Fitting a minibinder to a bacterial transglutaminase-like protein

How do you grip a surface that offers plenty of charge and only scattered hydrophobic footholds? Our target, a bacterial transglutaminase-like domain-containing protein, presents an acidic helix, loops with exposed backbone, and a stretch rich in lysine and arginine. Water already solvates such groups well, so a binder must replace the interactions it displaces. The structures and outcomes we will discuss are computed rather than measured, and real binding may differ.

Here is the target: MVTPAYRKRLTALLTPQEQRLFARLQTPQKVQAFIDAVPANFGIAGDTAMSPRTMLKAKVAHCSEGAVFAVAALAFHGRPSWLIDLRALPSDSDHIITVFRERGLWGAISKTNHPVLRWRDPVYRSPRELVMSYVHEYCLPGGKKSLLEYSRPFALTRYAPERWLTPEEDLDWLMVALDEAPHLPIAPKASLKRQRRSTAFERQAHNQTEWADPRKKARGNTSKRRD

And here is our 78-residue starting binder: MDEFARYMRYKVKNLKKAARRAPYMTPSDREKLLAVMRKHLKAIAPEIKKIGSAENYEILIRLYKELKKLIRKVEALQ

Co-folded model of the target and the binder:
């Protein structure tokens, strides 16, 4: 819950410039639009876990960094939100989203290079229902479906905002806490194993990415494949 | 398990995921991955010497050996 005291404490940590930015991000939709414009972070996944302040300075974001930023922007407006960790096969990346409620229904803000895994309108009756909306597009490039389980909604307001909003140090403690939180399977293991591989045409859609690694372009090394 | 061991287990988990994709990386991306792996390997060694409990020692040794193995696998691709 974002109490008035918590909101006041969070706001006091922000620079005037940061406050002006967050003031413009009045809705989950505006927050999604903002993080969509932030380039993907092509660093090794998990090597950084930037605070919202550090993310704004770096002008790149992993899914985790965008998710924590979204929590901050919503909390500035007194709006509660939560992280959910989407845990995948060992061979695929996990994904972290920010979930929110609007008129009793769940929606999601999702920073990702894969458009099919982004925004979810608040039309879902439960976190599980929302998570299941990702299942068919959460794939390895070859079409193997890789989503296994998800965490319960995880609130950052359980921590003082000084711990996660402004630190220069990576928020590895937070990432570990989320990873260690209980996760629920999306389906029985046997059913997951029996899932149909996506077709070639379906792969054209879910393999689409928006951002390319700028260092590959600068060297003239064309994209050979995608994660 | 202490906080450092939990932190490093999480880092090695992510590096293992990245290493599985290393054959599909450019040489430059593999060099970046190796740099991150070596950074964490260097961080583990002194912490092994500090820990007096057999449980934490075994965990850190296992992570160290696992990370060395991952480094060798990625180096072989260069």
């Amino acid at each position: 819950m974002v109490t008035p005291a918590y909101r006041k404490r969070l706001t006091a940590l922000l620079t005037p410039q940061e406050q002006r930015l967050f003031a413009r991000l009045q809705t989950p939709q505006k927050v999604q639009a903002f993080i969509d414009a932030v380039p993907a972070n092509f660093g090794i996944a998990g090597d950084t876990a930037m605070s919202p302040r550090t993310m704004l300075k770096a002008k790149v974001a992993h899914c985790s960094e965008g998710a924590v930023f979204a929590v901050a922007a919503l909390a500035f407006h007194g709006r509660p939100s939560w992280l959910i960790d989407l845990r995948a096969l060992p061979s695929d990346s996990d994904h972290i989203i920010t979930v929110f409620r609007e008129r009793g229904l769940w929606g999601a803000i999702s920073k990702t290079n894969h458009p099919v895994l982004r925004w979810r309108d608040p039309v879902y009756r439960s976190p599980r229902e929302l998570v299941m909306s990702y299942v068919h597009e959460y794939c390895l490039p070859g079409g193997k479906k890789s989503l296994l389980e998800y965490s319960r909604p995880f609130a950052l307001t359980r921590y003082a905002p000084e711990r996660w909003l402004t630190p220069e140090e990576d928020l590895d403690w937070l990432m570990v806490a989320l990873d260690e939180a209980p996760h629920l399977p999306i389906a029985p293991k046997a059913s997951l194993k029996r899932q149909r591989r996506s077709t070639a045409f379906e792969r054209q859609a879910h393999n689409q990415t928006e951002w390319a690694d700028p260092r590959k372009k600068a060297r003239g090394n064309t994209s050979k494949r995608r994660d | 398990m202490d906080e450092f061991a939990r932190y490093m287990r999480y880092k090695v988990k992510n590096l293992k995921k990245a290493a599985r994709r290393a054959p599909y990386m450019t040489p430059s991306d593999r060099e970046k991955l190796l740099a991150v792996m070596r950074k964490h390997l260097k961080a583990i060694a002194p912490e092994i010497k500090k820990i007096g409990s057999a449980e934490n020692y075994e965990i850190l040794i296992r992570l160290y050996k696992e990370l060395k193995k991952l480094i060798r696998k990625v180096e072989a691709l260069q």

The binder's first helix runs along the target's acidic helix and neighboring loops, while its second covers target Ile44 and Asp47. I will always identify target residues as such; all others belong to the binder. Each step makes swaps in the best design so far, which I call the reference.

1. We begin with Met25Leu/Thr26Lys; relative to the reference, predicted binding deteriorates sharply. Both sit in the loop after the first helix, where Met25 has no steady partner and Thr26 rests against target Lys216. A second lysine there might be repelled, but the variant cannot be placed reliably, and we cannot separate the swaps.

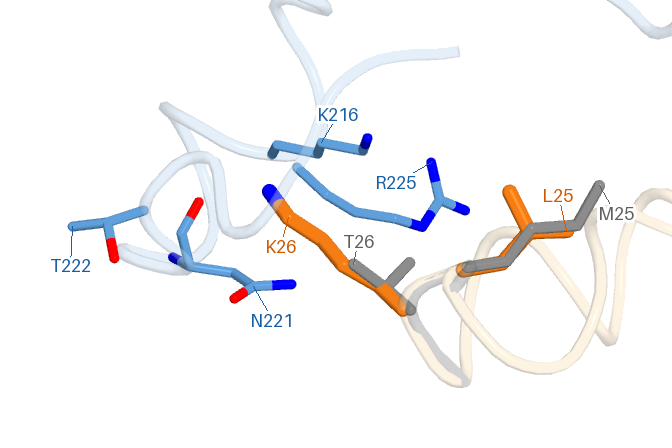
Met25Leu/Thr26Lys laid onto the earlier pose, with old side chains gray, new ones orange, and target Lys216, Asn221, Thr222 and Arg225 blue. In every panel, a dashed line is a polar contact in that particular model; the description keeps to bonds found in a majority of the models.

2. We check Arg6Met/Arg21Gln, and predicted affinity is far down. In the first helix, Arg6 lies against target Val176 and pairs with target Glu180, while Arg21 only grazes a loop. Neither replacement holds a contact, and the binder sits differently. Losing the ion pair is a plausible cause, since methionine has length but no charge.

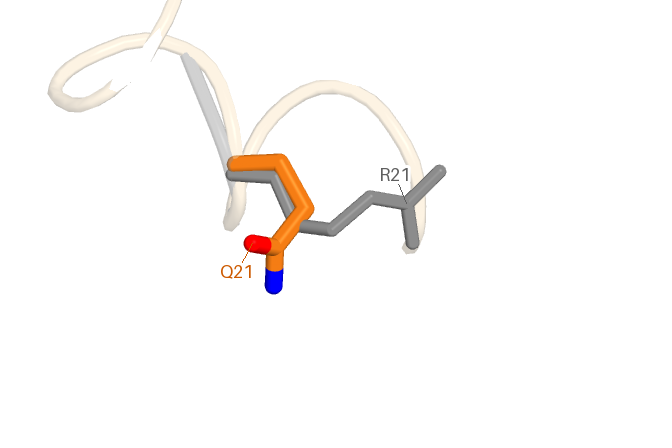
Arg21Gln, with the old binder laid onto the new pose.

3. Introducing Ala18Leu/Val36Arg is expected to lower binding greatly. Leu18, in the first helix, settles against target Ile44 and Ala45. Arg36, in the second, forms a salt bridge with target Asp47 but gives up valine's contact with target Ile44. Elsewhere, Lys32 meets that isoleucine, while Arg6 and Lys39 lose their salt bridges. Perhaps the added bulk disturbs how the helices sit.

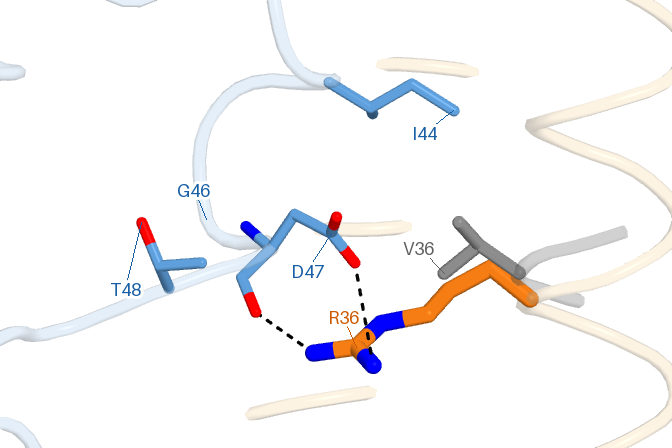
Val36Arg beside target Ile44, Gly46, Asp47 and Thr48.

4. Next comes Lys68Ala; against the reference, predicted binding is about unchanged. This third-helix position has no lasting target contact with either side chain, which probably explains why its charge matters so little. We keep the reference.

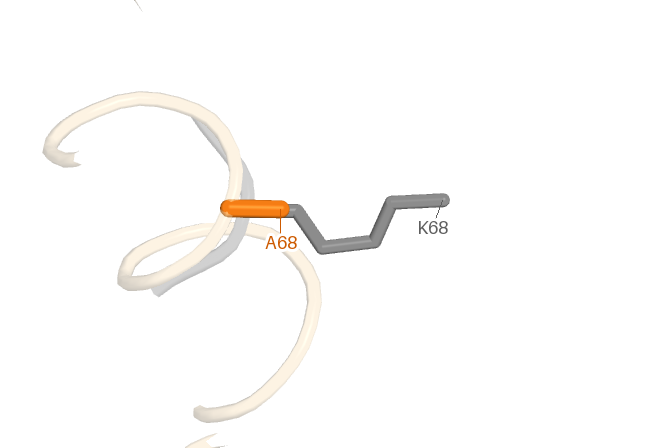
Lys68Ala on the binder.

5. For Tyr24Lys, modelled affinity reads steeply down. Neither residue, at the end of the first helix, holds on to the target. The salt bridge from Lys39 to target Asp47 disappears, but the local contacts do not explain so large a drop.

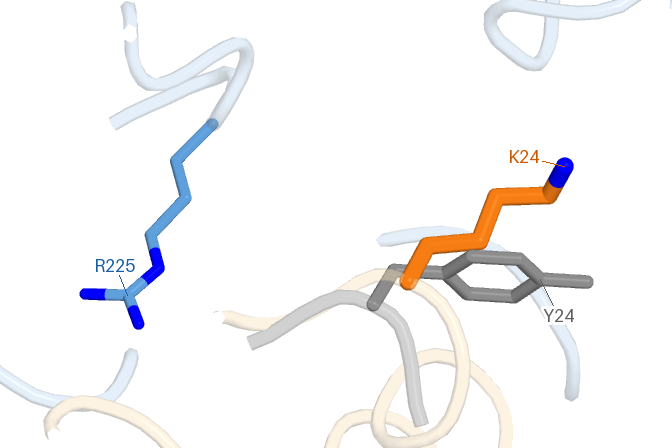
Tyr24Lys with target Arg225.

6. Introducing Arg20Lys/Arg21Met is predicted to weaken binding severely. Late in the first helix, Arg20 leans on target Pro90 and Ser91, and Arg21 brushes the same loop. Removing both broad guanidinium groups may cost support there, but the variant has no trustworthy placement from which to read new contacts.

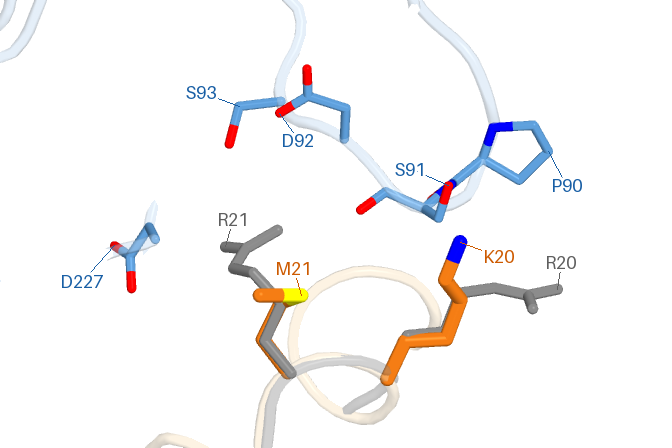
Arg20Lys/Arg21Met laid onto the earlier pose, near target Pro90, Ser91, Asp92 and Ser93.

7. Now take Arg20Tyr/Lys65Asp; relative to the reference, predicted binding improves. Tyr20 lies against target Ser91, where arginine also reached target Pro90. Position 65, in the third helix, has no steady contact before or after. A flat ring may suit this uncharged bit of loop, or lower positive charge may help; neither swap can take sole credit. We carry both forward.

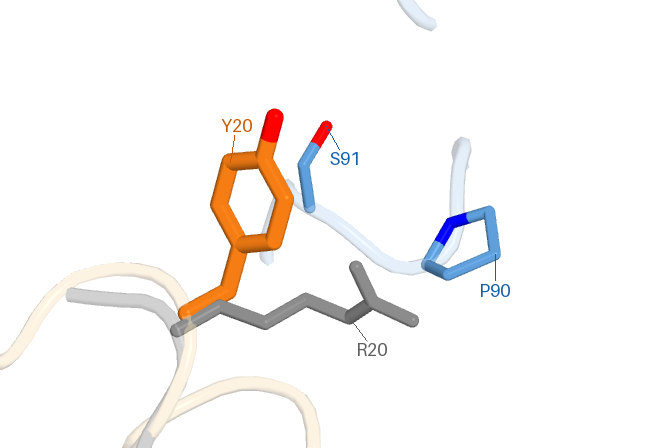
Arg20Tyr beside target Pro90 and Ser91.

8. We check Leu15Met/Lys32Arg, and computed affinity is essentially flat. Met15 loses leucine's faint contact with target Ile44. In the second helix, Arg32 stops resting against target Arg215 but still puts positive charge near it. Lys39 again loses its salt bridge, so that pair looks dispensable. Neither swap is kept.

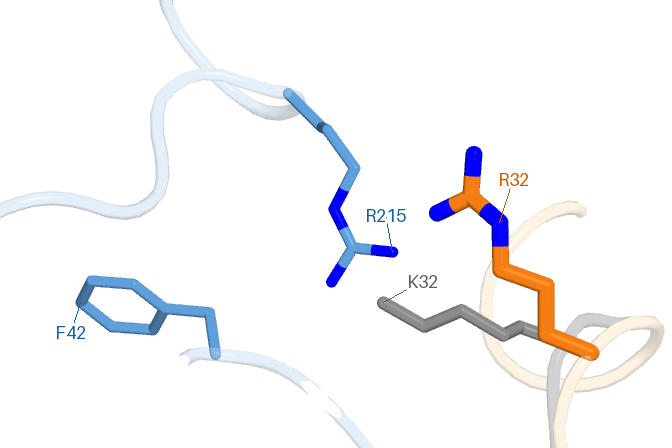
Lys32Arg with target Phe42 and Arg215.

9. Introducing Lys11Ala/Asn14His is expected to lower binding. From the first helix, Lys11 hydrogen-bonds to the backbone of target Gly46 and pairs with target Asp172; alanine can do neither. His14, like the asparagine, only skims the surface, and Val36 and Lys39 let go of target Asp47. I suspect the missing lysine, although it is not tested alone.

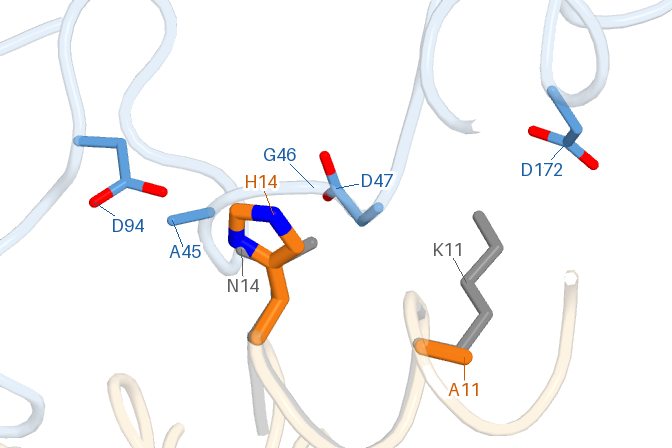
Lys11Ala/Asn14His among target Ala45, Gly46, Asp47, Asp94 and Asp172.

10. Consider Arg6Asn/Lys17His; against the reference, predicted binding deteriorates greatly. Asn6 loses the salt bridge to target Glu180 and scarcely reaches target Val176. Lys17 bonds to the backbone of target Ala88, Leu89 and Asp92 and pairs with target Asp94. His17 finds backbone at target Pro90 and Asp92, but makes no ion pair. Shorter, largely neutral side chains seem poorly suited to these acids, though either swap could dominate.

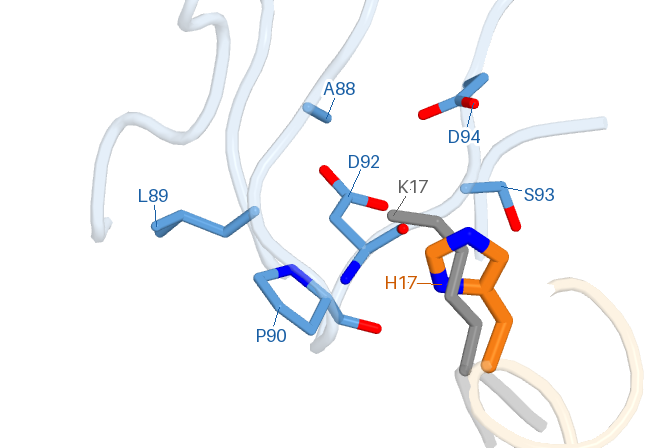
Lys17His with target Ala88, Leu89, Pro90, Asp92, Ser93 and Asp94.

11. For Asn14Met, predicted affinity stays roughly level. Asparagine grazes target Ala45 and Gly46, whereas methionine sits more fully against the glycine, and the Lys39 salt bridge drops out. Glycine presumably offers little hydrophobic surface to bury. We retain Asn14.

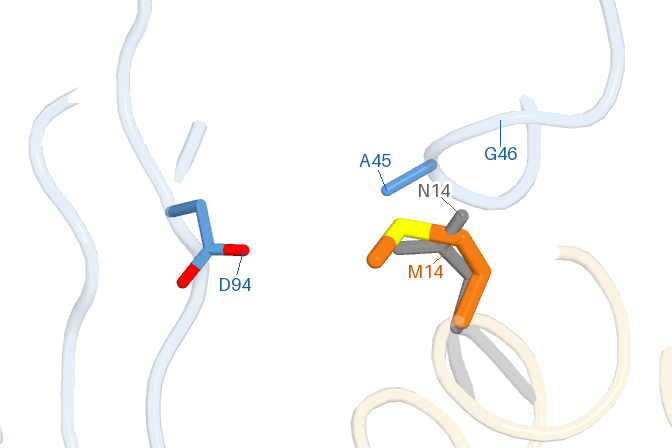
Asn14Met near target Ala45, Gly46 and Asp94.

12. Introducing Asp29Ala is predicted to raise binding. In the second helix, Asp29 pairs with target Lys216 but also sits near the negative charge of target Asp213. Alanine gives up both and nestles against target Arg215. The backbones of Tyr24 and Thr26 now hydrogen-bond to those of target Lys217 and Arg215, respectively. Lys32 no longer crowds the charge of target Arg215, although Arg30 approaches that of target Lys217. My inference is that a small, neutral side chain lets this target loop draw closer. This becomes the reference.

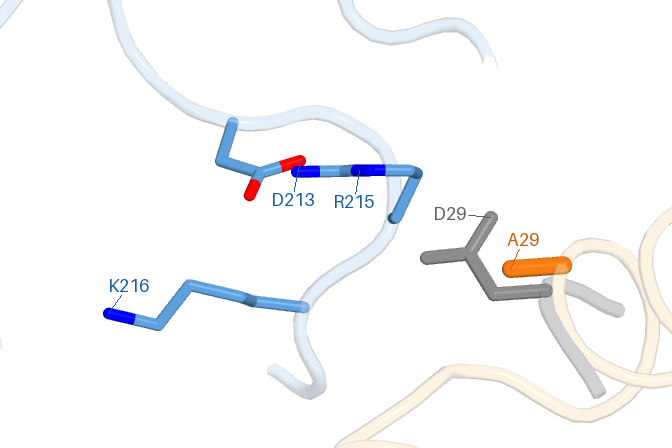
Asp29Ala beside target Asp213, Arg215 and Lys216.

13. We turn to Asn14Met/Met25Phe; relative to the reference, predicted binding hardly changes. Met14 covers target Ala45 and Gly46, as asparagine now does. Phe25 rests on target Arg215, where methionine only brushed the loop. The extra contact brings no evident gain, so we keep neither swap.

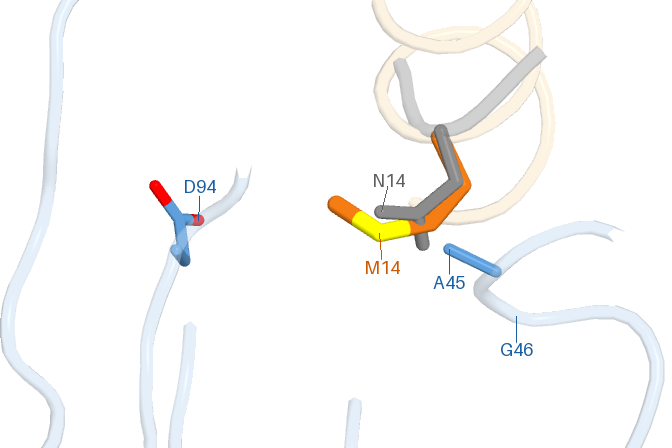
Asn14Met with target Ala45, Gly46 and Asp94.

14. We check Arg21Leu, and modelled affinity is about flat. In this reference, Arg21 forms a salt bridge with target Asp92, while leucine finds no stable partner. That bridge may only just repay the cost of shedding water. Arg21 stays.

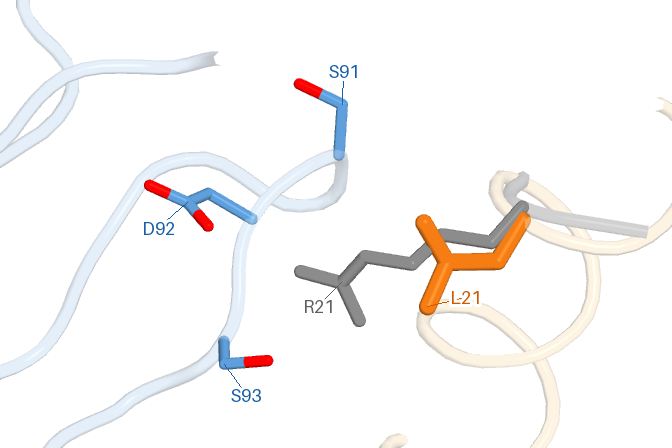
Arg21Leu near target Ser91, Asp92 and Ser93.

15. Introducing Tyr24Asp is expected to leave binding largely intact. The hydrogen bond to target Lys217 runs from backbone to backbone, and aspartate preserves it. The ring therefore seems unnecessary here; lysine's earlier cost may reflect its positive charge or the different reference. We retain Tyr24.

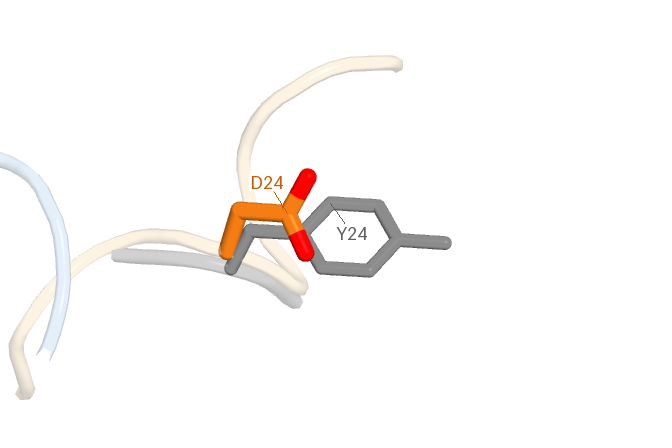
Tyr24Asp on the binder.

16. Take Arg21Gln/Tyr24Asp; against the reference, predicted binding remains much the same. Gln21 trades the bridge to target Asp92 for glancing contacts with target Ser93 and Arg215, while Asp24 keeps the backbone bond. Both positions again appear tolerant, and the reference stands.

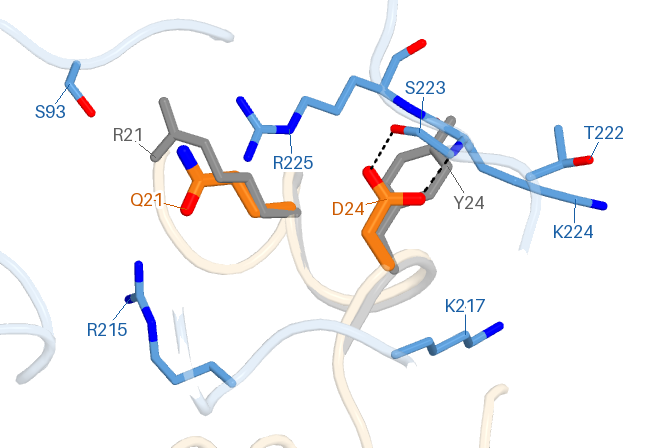
Arg21Gln/Tyr24Asp with target residues including Ser93, Arg215 and Lys217.

Our best design therefore carries Arg20Tyr/Asp29Ala/Lys65Asp. It is predicted to bind far better than the start, with a confidently modelled interface.

Here is its sequence: MDEFARYMRYKVKNLKKAAYRAPYMTPSAREKLLAVMRKHLKAIAPEIKKIGSAENYEILIRLYDELKKLIRKVEALQ

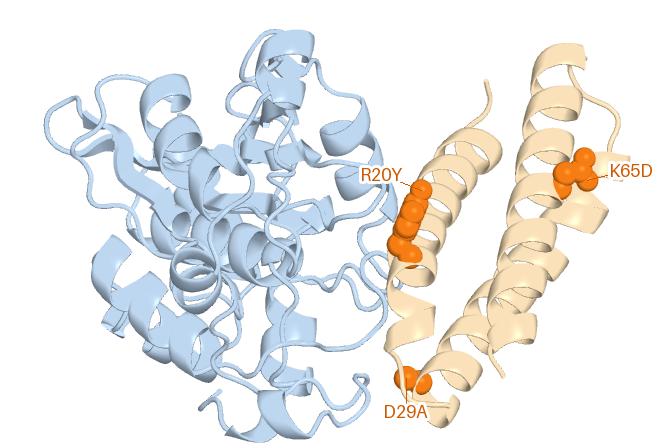
The final complex, with the target pale blue, the binder pale orange, and side chains that differ from the start as orange spheres.

So what does this target want? The predictions favor a first helix with long, positive side chains facing its acids: Arg6 and Arg9 at target Glu180, Lys11 at target Asp172, Lys13 at target Asp94 and Asp179, and Lys17 at target Asp94 and nearby backbone. Tyr7 and Tyr10 lie along the target helix, while hydrophobic Leu33 and Val36 cover target Ile44. Several of these positions are never varied, so their value is inferred from contacts alone.

The predictions also favor a small, neutral residue at binder position 29, with neighboring backbone free to pair with the target's basic loop, and Tyr20 together with Asp65. Position 14 accepts methionine, and positions 21 and 24 allow some variety with Ala29 in place. They argue against lysine at 24, at least in the starting design. With the caution that these swaps come in pairs, they also discourage removing positive charge at 6, 11 or 17, adding bulk at 18 and 36, and introducing Met25Leu/Thr26Lys or Arg20Lys/Arg21Met.